# Reshaping a minibinder for a Streptomyces phosphopantetheinyl transferase

The target is a 4'-phosphopantetheinyl transferase superfamily protein from Streptomyces.

Target sequence: MRRWRCSSTTAGTSSTTRTGRRWRASWSPGSRRVGNSPPPPTTSTSRRLRPLPPDAGDPMSTVLVFDIDRLPDDGTARFRRAVPADRRGRADNFHFPDDRKRCLAAGVLLRYALLVGHGLREHELHLSRNKFGKPCLTHRPDLHFNLSHAGRWVVCATSGTRIGVDIEHVAAGTRDIAHRFAPDEHAYVAAAPPAERARRLIQVWTRKESYLKCVGRGLTTPLNSFSTHPSNPSPSPGLFLKQIPHDDDYWLAECSEDDSPIDLRHTTTEALLAVC

Starting binder: MTKEEKEFLLKQVELRYLEQPFSKEPVKEYFEKDDKKAILDLMERLYVSTSKGSESSKKLKKYIEELRKEVE

Structure prediction before any mutation:
Amino acid sequence: MRRWRCSSTTAGTSSTTRTGRRWRASWSPGSRRVGNSPPPPTTSTSRRLRPLPPDAGDPMSTVLVFDIDRLPDDGTARFRRAVPADRRGRADNFHFPDDRKRCLAAGVLLRYALLVGHGLREHELHLSRNKFGKPCLTHRPDLHFNLSHAGRWVVCATSGTRIGVDIEHVAAGTRDIAHRFAPDEHAYVAAAPPAERARRLIQVWTRKESYLKCVGRGLTTPLNSFSTHPSNPSPSPGLFLKQIPHDDDYWLAECSEDDSPIDLRHTTTEALLAVC
Amino acid sequence: MTKEEKEFLLKQVELRYLEQPFSKEPVKEYFEKDDKKAILDLMERLYVSTSKGSESSKKLKKYIEELRKEVE
């Protein structure tokens, strides 16, 4: 099977050799860092004052999140019209309204990330799939993305390197799949008090899913053939797992060739509607 | 597996296809070879992400329990 551009850009591993021309230009004001922490004083100013040559900046991995509980029905209809026809068709096949909202919102969140966050033009939004079925940008193989959704949350990660992202509600861990994990991961889950096991299971699950989505291997890779034990920041050479709790009841995990911390940014319904 | 069970499973894979790097072809191969262990693994992985109380969750749980009896 031939290698596809989305997967082949990993050969460099250096985050400085890939992406597009610009720093993240126009993510929501005030969302570059969550909370009241002041920005780093002098380095922020220096970075803003330097025009970027095409290859000067380190690629940044950015994770956008959107809360579908903030999406009203008339907004959902606008989202439906804005997504590509294949996503629209899949969304229409869901029985439950929230499944449709997550599917549509994932498409619009990607659109926002590409148009607003990365300054792409409409003709650059064309998608194809690599040889393993992972969606990628036909005309920008240097810009990687990955989507995930669970419960009220929809997540879009973008990077100059391969990237996988996964979010899951901890209550999903009552569906005990830990016996399919690597032995050290299974033991990690089993060692928790009974009330904490579901949370540990999802901690491991989201790490494993984000890794598989990063490398593009999906369903056919046995879960016990690799370990993403939380003590292990790098499940294979050149790949780094990062993970945070989100909204009390979720784990969010990210895997990429960049070892930078997760750069999490919230989006609003208003911001997403502006790209519809 | 019955025709209904195969169709349901392929639909669950299809619904995740937009966000996941896989296709239906490996799943169809599992059916052709009657690879019950691979099918069970797939069902258990899909089950983790289904909404609690949904029809998908209920059907997957039922099919998992039935298939485990055949494998185990």

All structures and effects described here come from computation, and none was measured in an experiment.

## Y30S/L42T

The parent, meaning the best design so far, is initially the starting binder. Its Tyr30, in helix 2, grazes target Thr220, and its Leu42, in helix 3, rests on target Leu219. True or false: the Y30S/L42T variant is predicted to bind less tightly than the parent?

True, so the parent stays. Neither smaller, polar side chain keeps a steady contact, and the likely cost is lost nonpolar cover over this target loop.

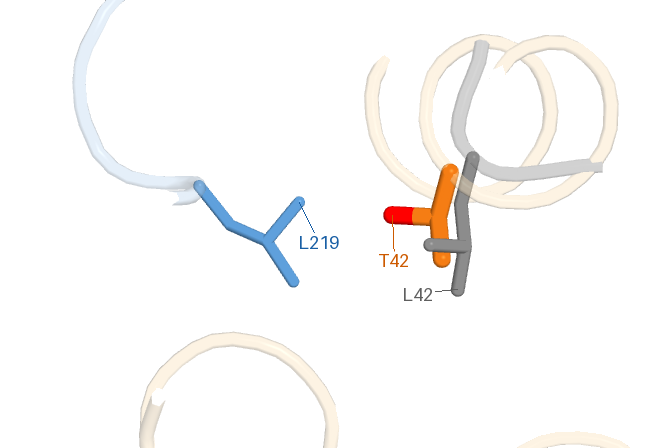
L42T beside target Leu219, with the old side chain in gray, the new one in orange and target residues in blue. Each close-up shows one of several predicted models, with close polar atoms joined by dashes; the text follows the consensus of the predictions, so the two can differ.

## E14M/D41E/Y47M

The binder's Glu14, in helix 1, makes a backbone hydrogen bond to target Arg90. In helix 3, Asp41 pairs with target Arg180, while Tyr47 lies against target Arg175 and bonds to it through the backbone. With E14M/D41E/Y47M, is predicted binding tightened or loosened?

Loosened greatly, by the look of it, and the variant is dropped. It cannot be placed on the target with confidence, so there are no contacts to explain the result.

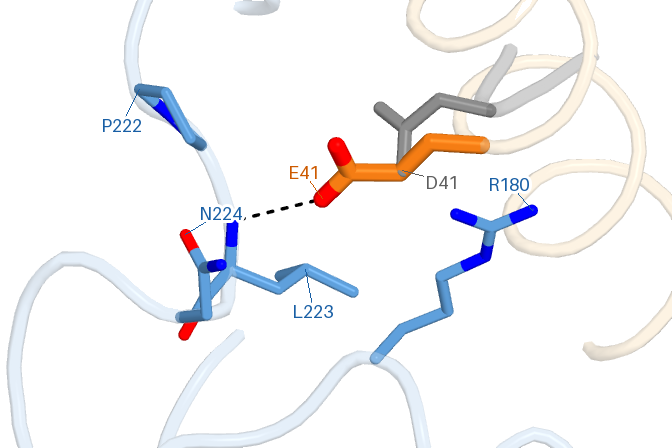
D41E with target Arg180, Pro222, Leu223 and Asn224.

## P21A/S49A/R68V

Pro21, in the binder's loop after helix 1, nestles against target Lys134, Lys213 and Gly216. Ser49 in helix 3 brushes target Glu168, Arg175 and Trp205, and Arg68 in helix 4 has no lasting partner. What does P21A/S49A/R68V do to predicted affinity?

It lowers it sharply, and the parent stands. Ala21 keeps only target Lys134, and the binder's Asp41 loses its salt bridge to target Arg180. Proline's ring may both fill this site and stiffen the loop, though the other replacements could share the blame.

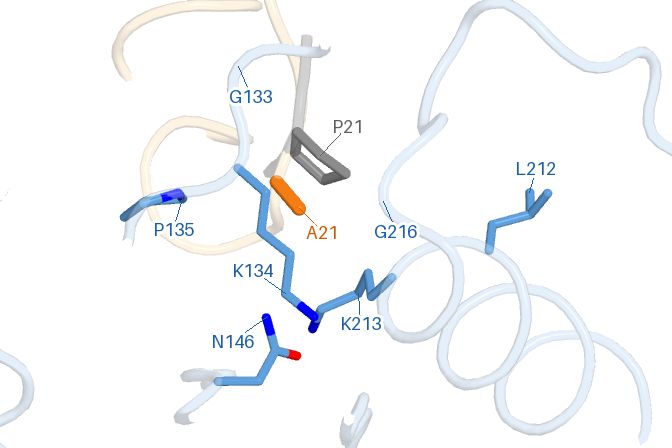
P21A among target residues including Lys134, Lys213 and Gly216.

## L18A/F22Y/K37E

In the same binder loop, Leu18 lies against target Arg87 and Arg90, while Phe22 touches target Leu219 and bonds backbone to backbone with target Phe132. Lys37 in helix 3 makes no stable contact. Assume L18A/F22Y/K37E is introduced: is binding predicted to drop?

No, it is predicted to rise, and this variant becomes the parent. Ala18 stays against target Arg90 and gains a backbone hydrogen bond to target Arg129, while Glu37 forms a salt bridge with target Arg180. Tyr22 makes only glancing contacts. A less bulky loop and an acid facing an arginine are plausible reasons, but their contributions cannot be separated.

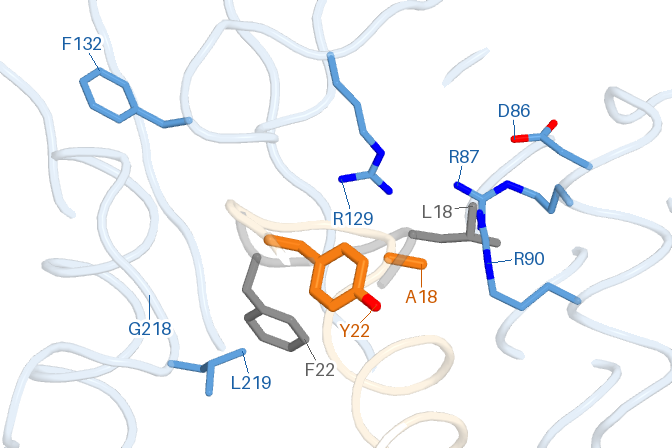
L18A and F22Y with target Arg87, Arg90, Arg129, Phe132 and Leu219.

## P21D/P26S/Y30F

The parent's Pro21 sits against target Lys134 and Gly216. In helix 2, Pro26 rests on target Thr220, and Tyr30 skims target Leu219 and Thr220. True or false: P21D/P26S/Y30F is expected to bind less tightly than the parent?

True, and it is set aside. Asp21 keeps the proline's neighbors and adds target Gly218, but forms no salt bridge. Ser26 lets go of target Thr220, while Phe30 behaves much like the tyrosine. Removing two prolines probably costs both rigidity and nonpolar contact.

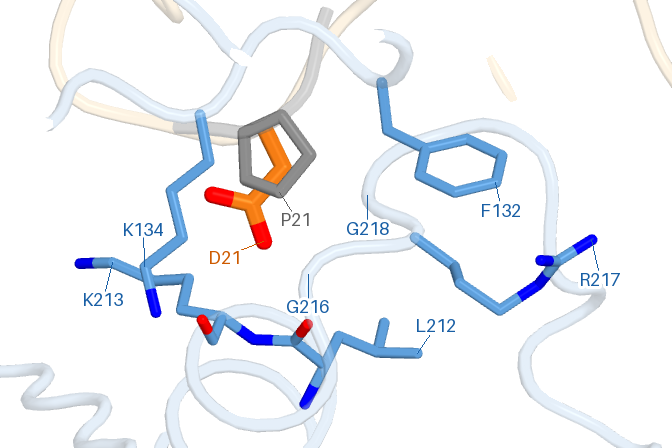
P21D with target Lys134, Lys213, Gly216 and Gly218.

## E19R/P21G

The binder's loop residue Glu19 forms salt bridges with target Arg87 and Arg90, makes a backbone hydrogen bond to target Asn146 and touches target Leu147. Pro21 still meets target Lys134 and Gly216. Does E19R/P21G tighten or loosen modelled binding?

It appears to loosen it severely, so the parent is kept. The binder shifts on the target, with Arg19 moving to target His149 and Gly21 bonding through its backbone to target Arg129 and Lys134. A positive charge likely suits the arginine pair poorly, and glycine may leave the loop too flexible.

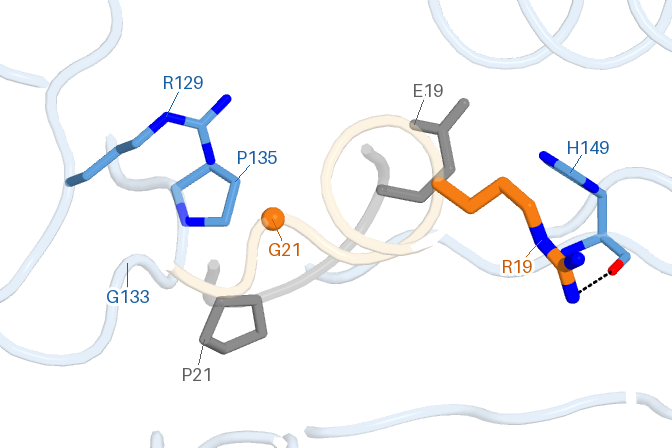
P21G and E19R near target Arg129, Gly133, Pro135 and His149, with the old binder laid onto the new pose.

## Q20S/P21I/E37K

In the binder's loop, Gln20 touches target Lys213 and makes a backbone hydrogen bond to target Arg129, next to Pro21 on target Lys134 and Gly216. Glu37 pairs with target Arg180. What does Q20S/P21I/E37K do to computed affinity?

It lowers it, and nothing is carried forward. Ser20 keeps target Lys213 but loses the backbone bond, and Lys37 finds no partner. Ile21 reaches target Phe132, Lys213, Gly216 and Gly218, yet this wider contact apparently cannot offset the lost bond and charge pair.

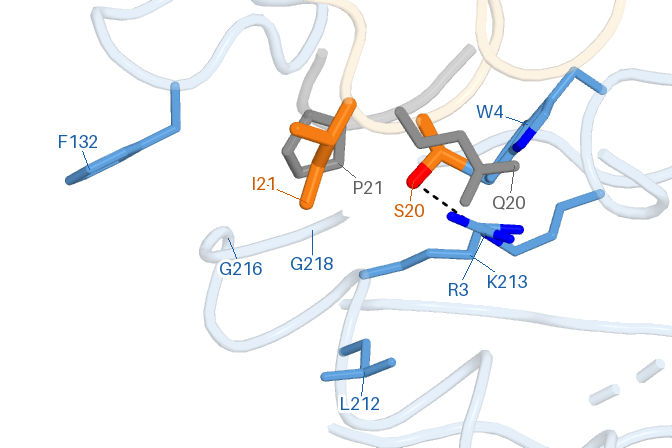
P21I and Q20S with target Phe132, Lys213, Gly216 and Gly218.

## V48E/S49T

Val48, in the binder's helix 3, tucks against target Ile177 and Trp205 and makes a backbone hydrogen bond to target Arg175. Ser49 lightly touches target Glu168, Arg175 and Trp205. Suppose V48E/S49T is made: is binding predicted to drop?

Yes, steeply, and the parent remains. Glu48 touches target Trp4 and Trp205 and bonds to target Thr174, but gives up target Ile177 and Arg175. Thr49 holds no steady contact. The likeliest explanation is that a carboxylate is costly to bury in a hydrophobic patch.

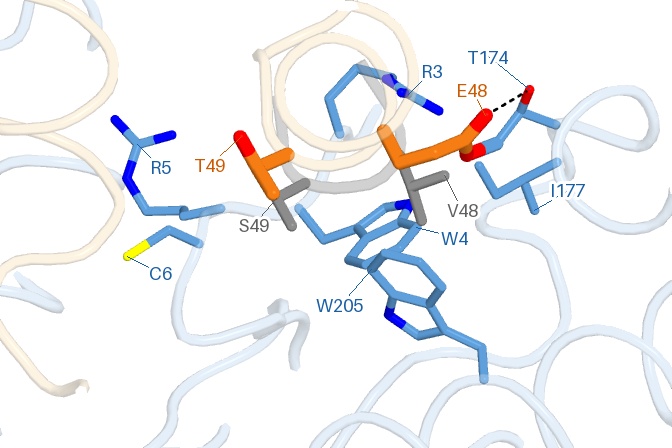
V48E and S49T with target Trp4, Thr174, Ile177 and Trp205.

## L15R/P21L

Leu15, in the binder's helix 1, leans on target Arg90 and Phe94, and Pro21 on target Lys134 and Gly216. True or false: L15R/P21L is predicted to bind less tightly than the parent?

True, so it goes no further. Arg15 trades the leucine's packing for a hydrogen bond to the backbone of target Asn93. Leu21 moves to target Arg217 and Gly218, and the binder's Gln20 loses its bond to target Arg129. Being nonpolar may not be enough at position 21.

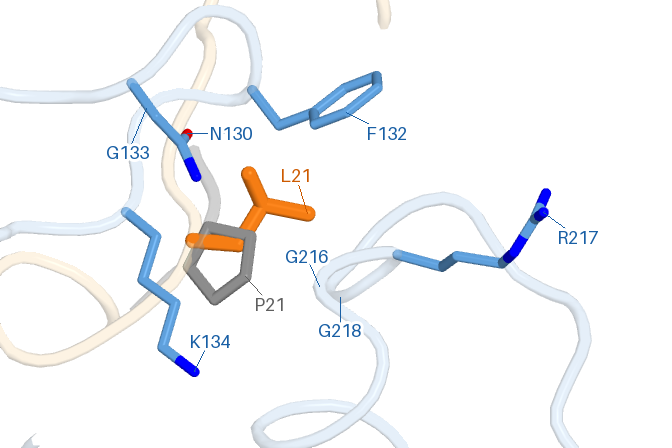
P21L with target Lys134, Gly216, Arg217 and Gly218.

## A18E/Y22R/S51A

The parent's Ala18 touches target Arg90 and bonds through its backbone to target Arg129, and Tyr22 grazes target Arg129, Phe132, Gly133 and Leu219. Ser51, in the loop after helix 3, touches target Phe96 and hydrogen-bonds to target Asp99. With A18E/Y22R/S51A, is expected binding tightened or loosened?

Much loosened, it seems, and the parent is retained. Glu18 gains salt bridges with target Arg87 and Arg90, but binder positions 18, 19 and 20 all lose backbone hydrogen bonds. Arg22 makes only faint contact, and Ala51 loses both of the serine's partners. The new charge pairs probably cannot pay for these losses.

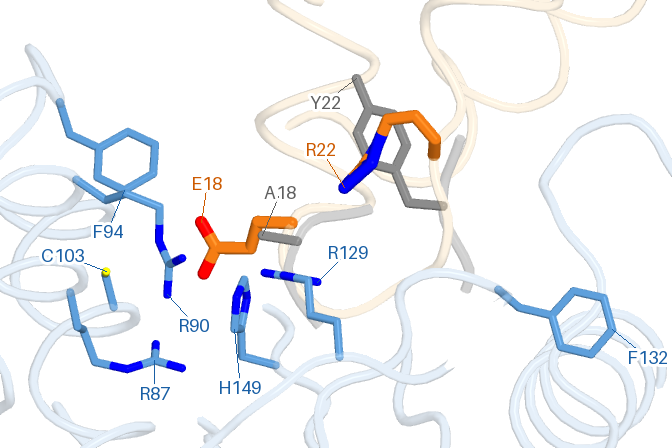
A18E and Y22R with target Arg87, Arg90, Arg129 and Phe132.

## Q20N/D41A

The binder's Gln20 touches target Lys213 and bonds through its backbone to target Arg129. Asp41, in helix 3, lies against target Arg180 and forms a salt bridge with it. What does Q20N/D41A do to predicted affinity?

It raises it, making this the new parent. Asn20 keeps both contacts, and Ala41 still touches target Arg180. Elsewhere, the binder's Val13, Pro21 and Tyr30 settle against target Leu219, Lys213 and Thr220, respectively. With Glu37 available to pair with target Arg180, the acid at position 41 may be dispensable, and shorter side chains may allow a closer fit. Neither replacement is tested alone.

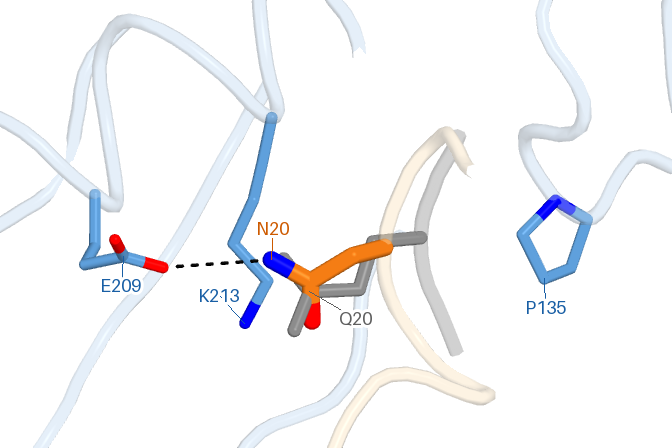
Q20N with target Pro135, Glu209 and Lys213.

## A18G/Y22E/Y47F

In this parent, Ala18 contacts target Arg90 and Arg129, while Tyr22 lies on target Arg129 and bonds backbone to backbone with target Phe132. Tyr47 rests on target Arg175 and bonds to it through the backbone. If A18G/Y22E/Y47F is introduced, is binding predicted to drop?

Yes, and the variant is discarded. Gly18 and Glu22 only skim the target, and the backbone bonds from binder positions 18, 19, 20 and 22 disappear. Phe47 keeps the tyrosine's contacts, which suggests that the trouble lies in the loop.

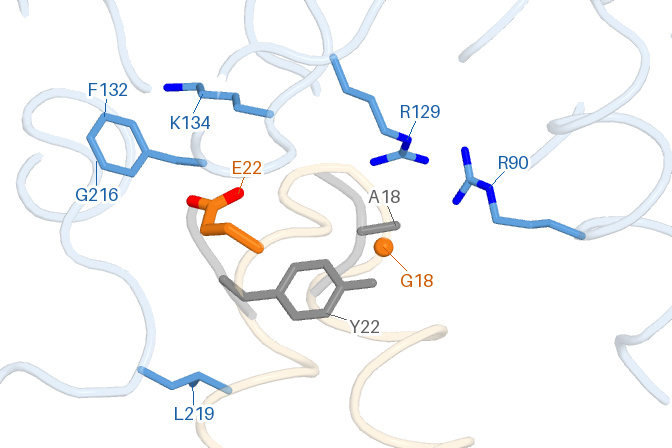
Y22E and A18G with target Arg90, Arg129, Phe132 and Lys134.

## Y22F/L42F/E44D

The binder's Tyr22 contacts target Arg129 and Phe132. In helix 3, Leu42 covers target Leu219, while Glu44 touches target Ile177, hydrogen-bonds to target His179 and pairs with target Arg180. True or false: Y22F/L42F/E44D is computed to bind less tightly than the parent?

True, so the parent is unchanged. Phe22 keeps its backbone bond but swaps target Arg129 for Leu219, which Phe42 also touches. Asp44 retains the salt bridge and loses target His179, perhaps because it is too short to serve both partners.

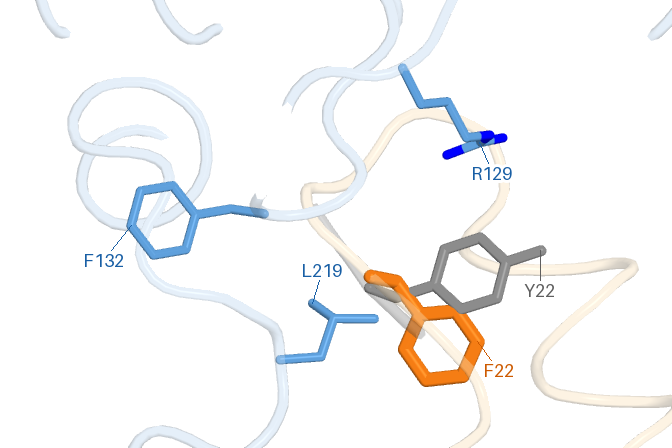
Y22F with target Arg129, Phe132 and Leu219.

## E14R/E19Y/R45Q

The binder's Glu14 brushes target Arg90, and Glu19 pairs with target Arg87 and Arg90. Arg45, in helix 3, lies against target Ile177, Trp205, Leu219 and Leu223, pairs with target Glu209, and bonds to the backbones of target Leu219 and Thr221. Is modelled binding tightened or loosened by E14R/E19Y/R45Q?

Loosened, apparently, and the parent stays. Arg14 has no partner, and Tyr19 touches target Leu147 and His149 without salt bridges. Gln45 keeps the packing but loses target Glu209 and Thr221. The missing charge pairs are the probable cost.

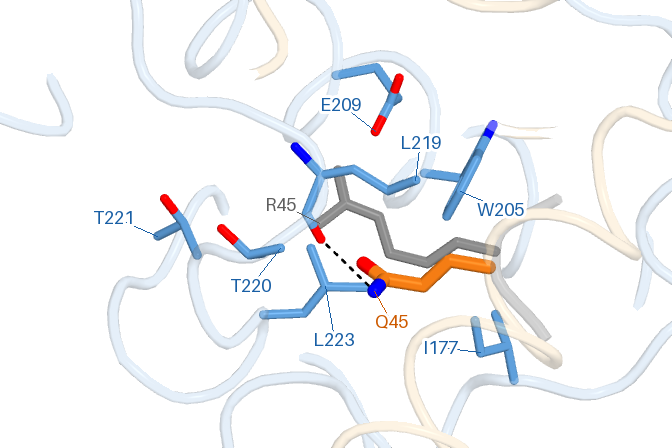
R45Q with target Ile177, Trp205, Glu209, Leu219, Thr221 and Leu223.

## E44Y/R45V

The binder's Glu44 engages target Ile177, His179 and Arg180, while Arg45 runs past target Trp205 and its nonpolar neighbors to pair with target Glu209. What does E44Y/R45V do to expected affinity?

It lowers it drastically, and the variant is abandoned. Tyr44 keeps all three neighbors but cannot form the salt bridge. Val45 touches only target Trp205 and Leu223. Compared with glutamine in the previous step, valine gives up packing and hydrogen bonding as well as charge, which may help explain the larger loss.

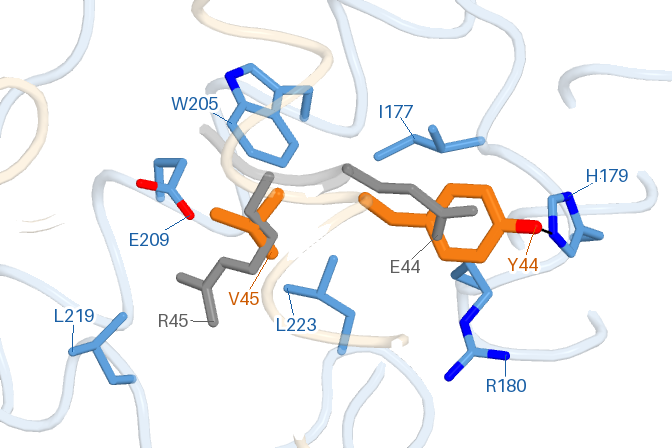
R45V and E44Y with target His179, Arg180, Trp205, Glu209 and Leu223.

## P21H/Y30S/S51D

The parent's Pro21 fits against target Lys134, Lys213, Gly216 and Arg217 and has a backbone contact with target Leu219. Tyr30 rests on target Thr220, and Ser51 contacts target Phe96 and Asp99. Assume P21H/Y30S/S51D is introduced: is binding predicted to drop?

Yes, by a wide margin, so the parent holds. His21 relocates and bonds to target Glu209, while the binder's Glu19 and Asn20 lose their backbone bonds. Ser30 and Asp51 make no lasting contact. Histidine probably unseats the loop, and target Asp99 may repel Asp51.

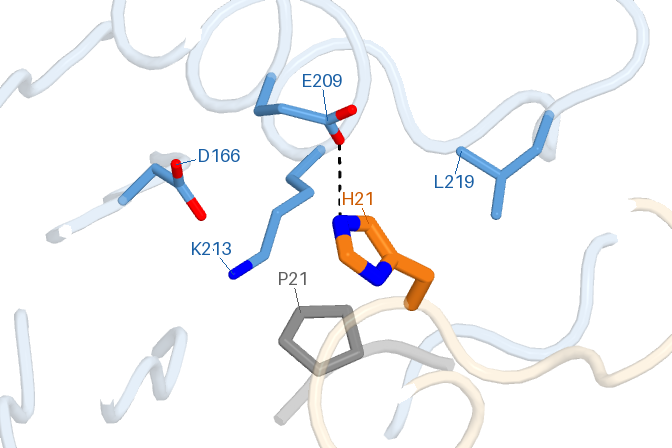
P21H with target Asp166, Glu209, Lys213 and Leu219, with the old binder laid onto the new pose.

## Y22H/Y47I

The binder's Tyr22 lies on target Arg129 and bonds to the backbone of target Phe132, while Tyr47 lies on target Arg175 and bonds to it. True or false: Y22H/Y47I is predicted to bind less tightly than the parent?

True, far less tightly, and it is not kept. His22 moves to target Lys134, Lys213, Gly216 and Gly218. Ile47 loses target Arg175, and the binder's Thr50 loses a hydrogen bond to it too. Since phenylalanine preserved the contacts at position 47, a flat ring may be what suits this arginine.

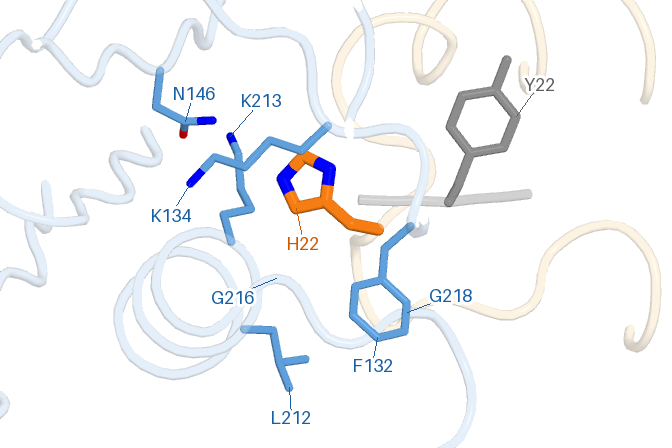
Y22H with target Phe132, Lys134, Lys213, Gly216 and Gly218.

## What this target wants from a binder

The best design carries L18A/F22Y/K37E and Q20N/D41A. It is predicted to bind far better than the starting binder, with a confidently modelled interface.

Final binder: MTKEEKEFLLKQVELRYAENPYSKEPVKEYFEKDDKEAILALMERLYVSTSKGSESSKKLKKYIEELRKEVE

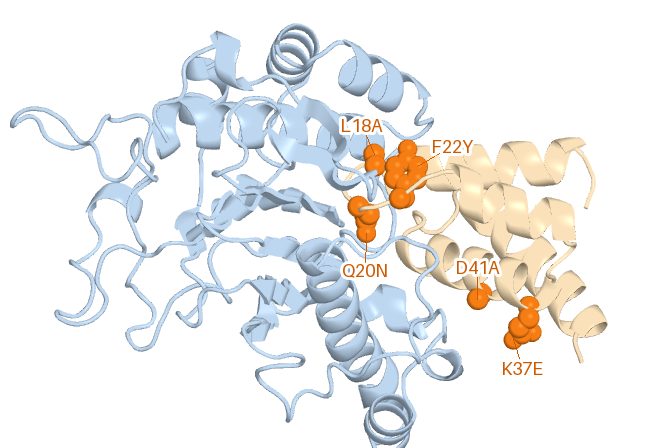
The final complex, with the target in pale blue, the binder in pale orange and side chains that differ from the start as orange spheres.

Every step combines replacements, so preferences at single positions are inferences. In the binder's first loop, the predictions favor a small alanine at 18, an acid at 19 facing target Arg87 and Arg90, asparagine at 20, proline at 21 and tyrosine at 22. Together these support backbone bonds to target Arg129, Phe132 and Asn146.

In helix 3, they favor glutamates at 37 and 44 around target Arg180, with alanine between them at 41. Position 45 suits arginine, whose long chain crosses a nonpolar patch to reach target Glu209. Position 47 suits an aromatic ring against target Arg175, and 48 a nonpolar side chain on target Ile177 and Trp205. Around this core, the binder's Leu15, Pro26, Tyr30 and Leu42 supply packing, and Ser51 offers a hydroxyl to target Asp99.

The predictions disfavor replacing the binder's Pro21, putting glycine in its loop, burying an acid at 48, and removing the charges at 19, 44 or 45. They also disfavor new salt bridges that come at the expense of the loop's backbone bonds.